The starting design was a 79-residue minibinder that laid two helices against the β-sheet and adjoining loops of small ribosomal subunit protein bS6 from an unclassified member of candidate division Zixibacteria. Nothing was measured: all structures and effects on binding were computed.

Target sequence: MRTYELTFILNPNLDEETVSAEIKKIEDQIKSLNGKVLEIQPLGLRSLTYEIKKHRQGNYITIYYEAEPGVSTQIENTMKLNESILRFLTIVLRPSEYTRKEKEEKETPQPESSE

Starting binder sequence: DEDERVRIVGKARRNGKTVQLEMTVSADAADLFELQIERFDELVESGKPSDAEIRSRAERLKEKAREESPNPYVELTWQ

On the binder's first helix, L32, F33 and L35 covered a largely hydrophobic patch including target I9, Y60 and L89, with polar contacts on either side. The second helix ran along target residues 89 to 97. Each variant was made from, and compared with, the best design so far, termed the template. All edits refer to the binder.

E4K/Q36M was examined first. Binder E4 had grazed target Y50, while Q36 had hydrogen-bonded to target E5 and rested on L89. Predicted binding was essentially unaffected, and the template was retained. K4 made no steady contact, and M36 lay against target L89 and I91, the latter no longer touched by binder K64. The added packing may have offset the losses, or neither mattered much.

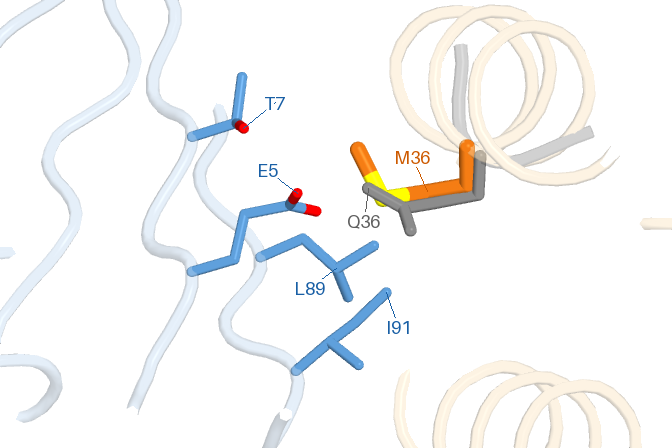
Q36M beside target E5, T7, L89 and I91, with the old side chain gray, the new one orange and target residues blue. In every panel, a dashed line is a polar contact in that particular model; the text follows the consensus of the predictions, so the two can differ.

E4D/A27M/R57P altered two residues near target Y50 and an arginine that had formed a salt bridge with target E97. The prediction was strongly unfavorable. The binder shifted, and although M27 still met target Y50, neither D4 nor P57 held a contact. Proline probably distorted the second helix, though its effect was not isolated.

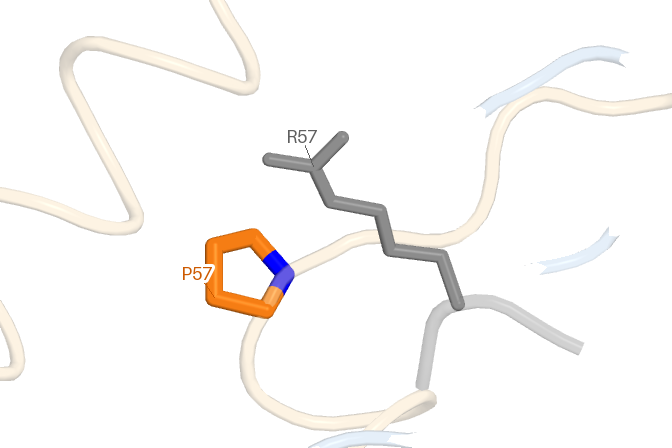
R57P, with the template superimposed on the variant's pose.

In F33R/E53S, the phenylalanine had rested on target L89 and the glutamate had hydrogen-bonded to target S96. Modelled binding got far worse. The variant could not be placed reliably, so its contacts were unknown. A charge introduced at the hydrophobic patch was one plausible cause.

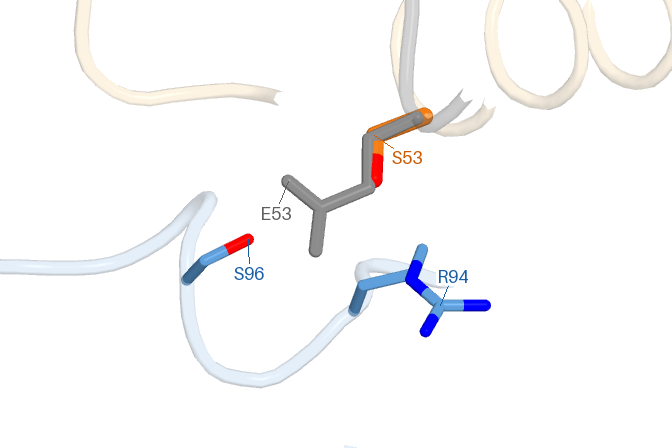
E53S near target R94 and S96, with the variant superimposed on the template's pose.

D31N replaced an aspartate that had lain against target L48 and T49, hydrogen-bonding to the side chain and backbone of T49. The edit was predicted to be beneficial and entered the template. N31 bonded to the backbones of target T49 and Y50, and its own backbone bonded to target Y60. An amide can donate as well as accept hydrogen bonds, which likely suited this loop.

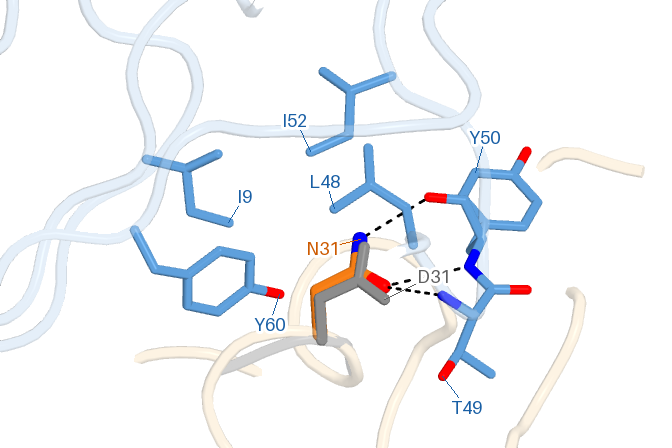
D31N among target L48, T49, Y50 and Y60.

R60K changed an arginine that had bonded to the backbone of target V92 and paired with E97. It left a weaker predicted binder. Lysine kept both interactions, but binder R57 and L61 lost their packing against target E97 and I91, respectively. The larger arginine may have helped seat the second helix.

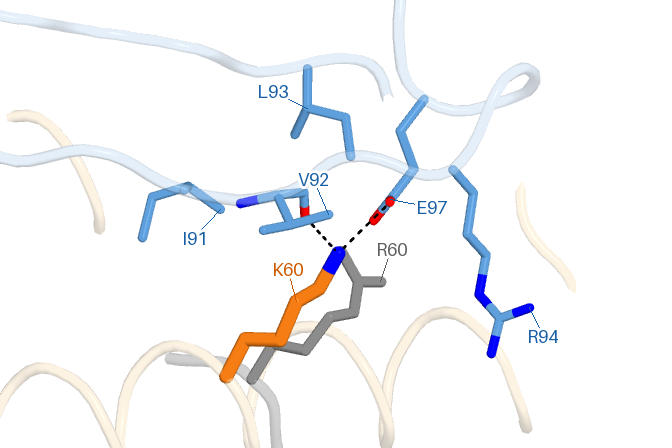
R60K alongside target V92, R94 and E97.

Q36E was examined next, at the glutamine that had contacted target E5 and L89. Computed binding was about the same, and the edit was not kept. E36 lost both interactions and sat near the like charge of target E5. The contacts did not explain this tolerance.

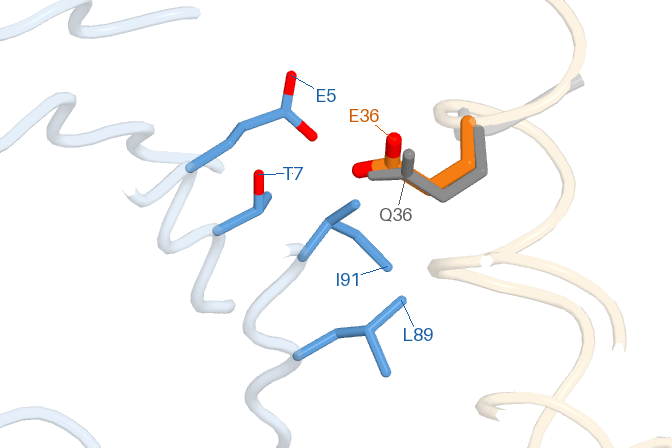
Q36E near target E5, L89 and I91.

N31L/R60E replaced the asparagine bonded to the backbone of target T49 and Y50, and the arginine paired with target E97. The computed verdict was strongly unfavorable. L31 nestled against target L48, Y50 and I52 without the loop hydrogen bonds, while E60 kept its bond to target V92 but lost the salt bridge. Either polar loss could have been responsible.

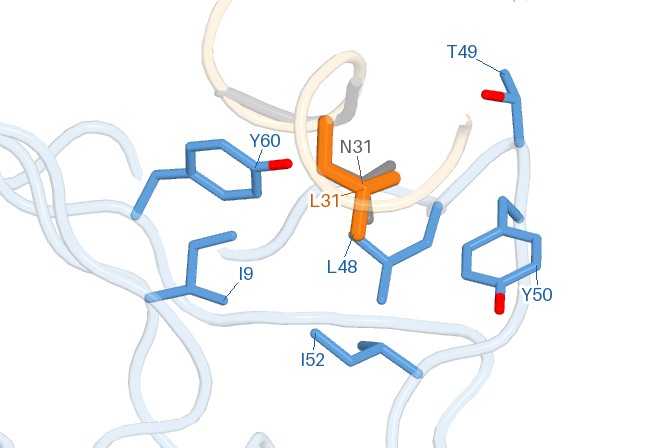
N31L beside target L48, T49, Y50 and I52.

With R57F, which removed an arginine salt-bridged to target E97, predicted binding stayed about where it was, and the template stood. F57 lay against target I91, L93 and E97, while binder L61 lost touch with I91. New packing may have compensated, and the result suggested that losing this salt bridge alone did not explain the earlier proline variant.

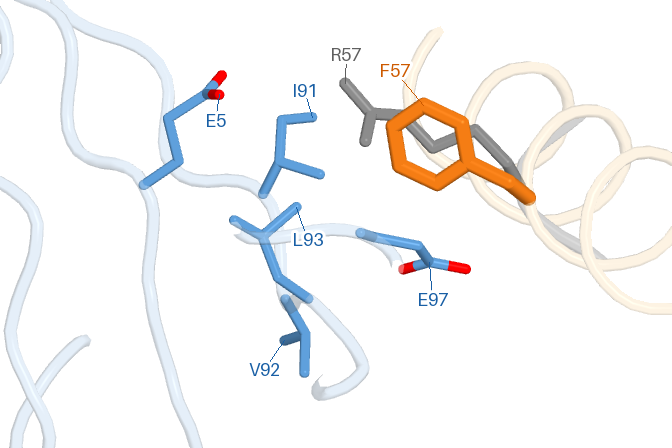
R57F near target I91, L93 and E97.

D28A/L43F changed an aspartate paired with target R87 and a leucine resting on target E97. The pair was predicted to benefit binding and was carried forward. A28 kept only the backbone hydrogen bond to target R87, and F43 still met target E97, whose salbridge partner, binder R57, disengaged. Binder N31 also lost its bond to target Y60. The larger ring may have fitted better, but the contacts gave no clear explanation, and neither edit was tested alone.

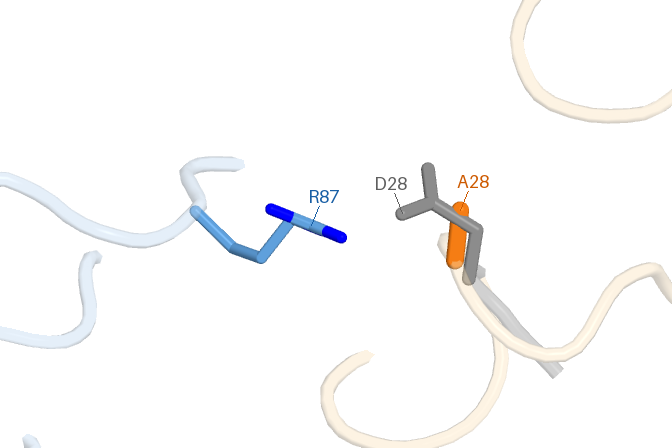
D28A beside target R87.

A28R/N31D altered the alanine bonded to target R87 and the asparagine bonded to target T49 and Y50. It left an about equally good binder in the model and was not adopted. R28 kept the backbone bond despite facing a like charge, D31 resumed its original contacts, and binder E2 reached target Y50. Since asparagine had earlier outperformed aspartate, compensating effects were possible.

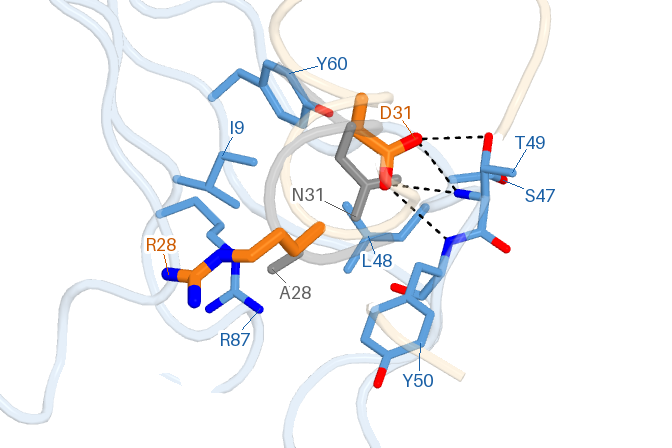
N31D and A28R with target L48, T49, Y50 and R87.

N31L/F43I changed the same loop-binding asparagine and the phenylalanine on target E97. Predicted binding was greatly diminished, and no dependable placement emerged. Leucine at binder position 31 had now appeared in two poor variants, which implicated its inability to form side-chain hydrogen bonds without clearing F43I.

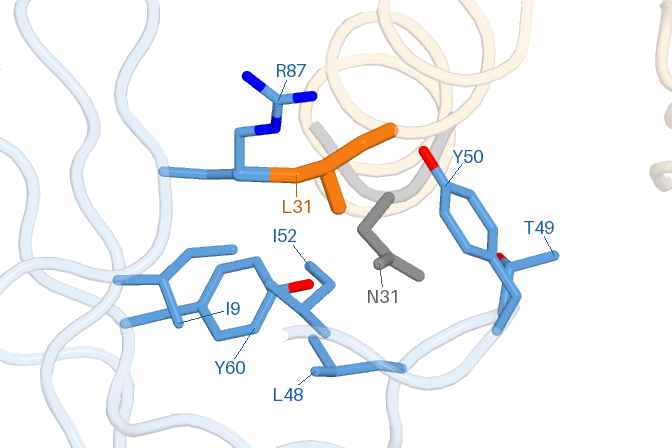
N31L with target L48, T49, Y50 and Y60.

F33Y/R39H involved the ring on target L89 and an arginine that had paired with target E5 and hydrogen-bonded to T7 and T62. The predicted effect was strongly unfavorable. Y33 still rested on target L89, although binder E68 no longer did, and H39 only brushed target E5. Histidine was probably too short and too weakly charged to sustain the network, though the tyrosine may have contributed.

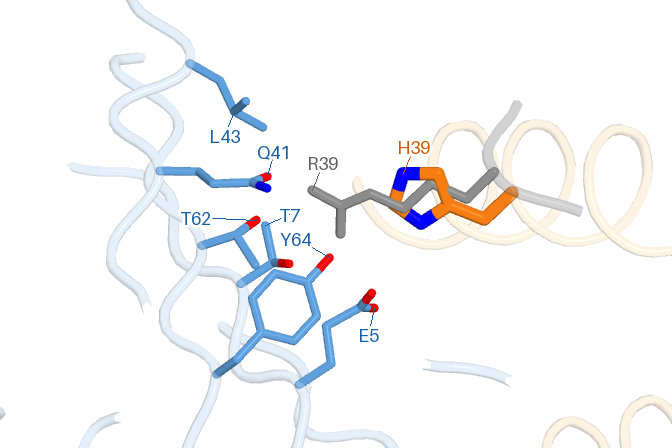
R39H among target E5, T7 and T62.

In A27R/A29M/S56D, the first residue had touched target Y50, the second had lacked a steady partner, and the third had grazed target R94. Modelled binding got better, and this variant became the template. R27 stayed on target Y50, joined by binder N31, and M29 reached target L89. D56 formed a salt bridge with target R94, albeit close to E97. Both the wider hydrophobic cover and the new ion pair may have helped.

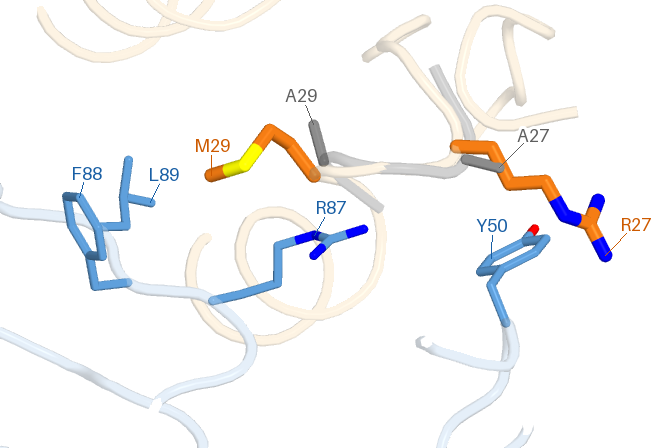
A27R and A29M near target Y50, R87, F88 and L89.

L35R/R60H replaced a leucine lying on target T7 and Y60 and the arginine engaging target V92, R94 and E97. The pair was predicted to be detrimental. R35 gave up that packing and approached the like charge of target R46, while H60 held target V92 but lost the salt bridge. Binder R39 also traded its bonds to target T7 and T62 for one to Y64. Either edit could have accounted for the decline.

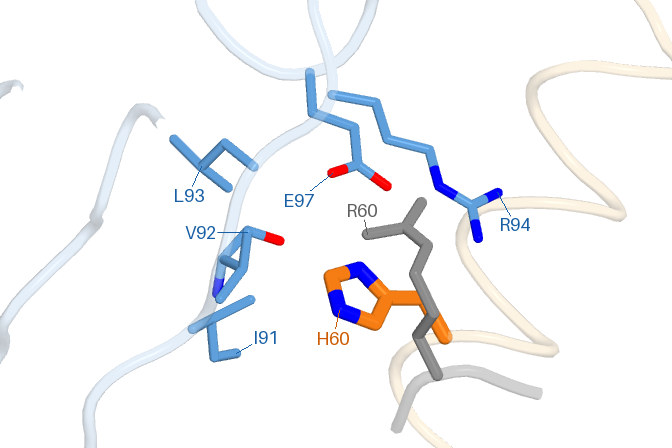
R60H alongside target V92, R94 and E97.

M29R/E34S/E38D changed residues that had, respectively, covered target L89, hydrogen-bonded to T49 and paired with R46. The result was a weaker predicted binder. R29 only skimmed target residues 87 to 89, S34 had no steady partner, and D38 scarcely reached target R46. Shorter polar side chains and lost hydrophobic contact probably shared the cost.

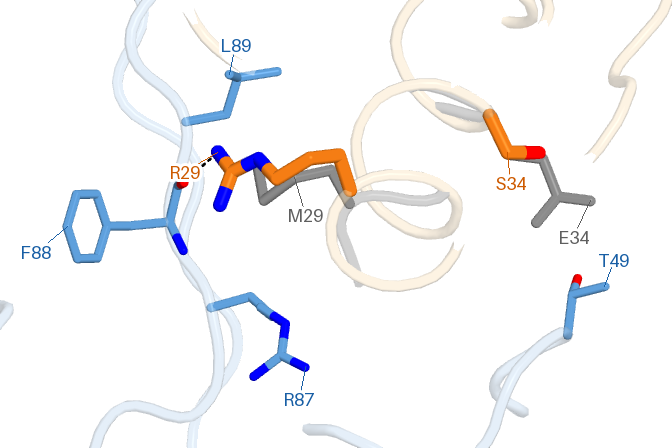
M29R and E34S with target T49, R87, F88 and L89.

N31I/L32E/F43Y altered the loop-binding asparagine, a leucine seated among target T7, I9, R87, F88 and L89, and the ring on target E97. Computed binding was sharply diminished. I31 touched the loop without hydrogen-bonding to it, and Y43 stayed on target E97. E32 paired with target R87 but left T7, I9 and F88. The new salt bridge likely could not repay the lost bonds and the placement of a charge on a hydrophobic surface.

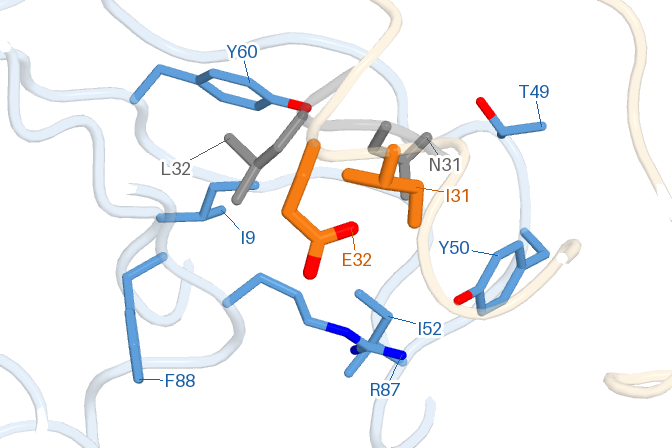
N31I and L32E among target I9, T49, Y50, R87 and F88.

The best design overall was A27R/D28A/A29M/D31N/L43F/S56D, which was predicted to bind far better than the starting design and had a confidently modelled interface.

Final binder sequence: DEDERVRIVGKARRNGKTVQLEMTVSRAMANLFELQIERFDEFVESGKPSDAEIRDRAERLKEKAREESPNPYVELTWQ

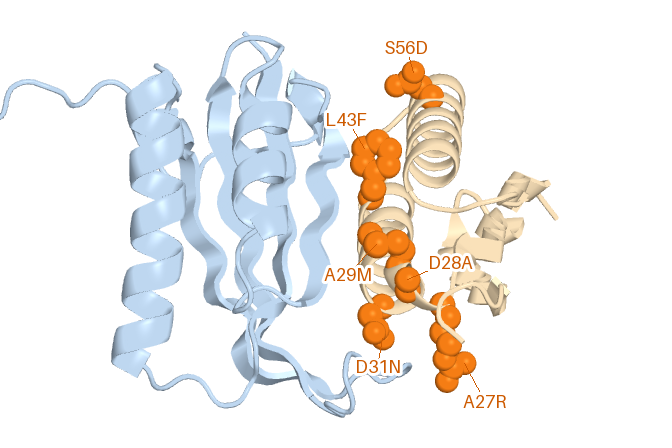
The final complex, with the target pale blue, the binder pale orange and side chains that differ from the start as orange spheres.

Overall, the predictions favored a hydrophobic center bordered by well-placed polar groups. At the center, binder M29, L32, F33 and L35 covered target T7, I9, Y60 and L89. Around it, the preferred binder residues were asparagine at 31 for the backbone of target T49 and Y50, arginine at 39 for target E5, T7 and T62, and arginine at 60, where even lysine fell short, for target V92 and E97. Glutamates at binder 34 and 38, aspartate at 56, and the A28 and F43 pair were also favored, although these preferences, like those at 39 and in the center, rested on combined edits. Binder positions 36 and 57 tolerated some change. The predictions argued against charges in the hydrophobic center, aliphatic residues at 31, shortening the long polar side chains, and proline in the second helix.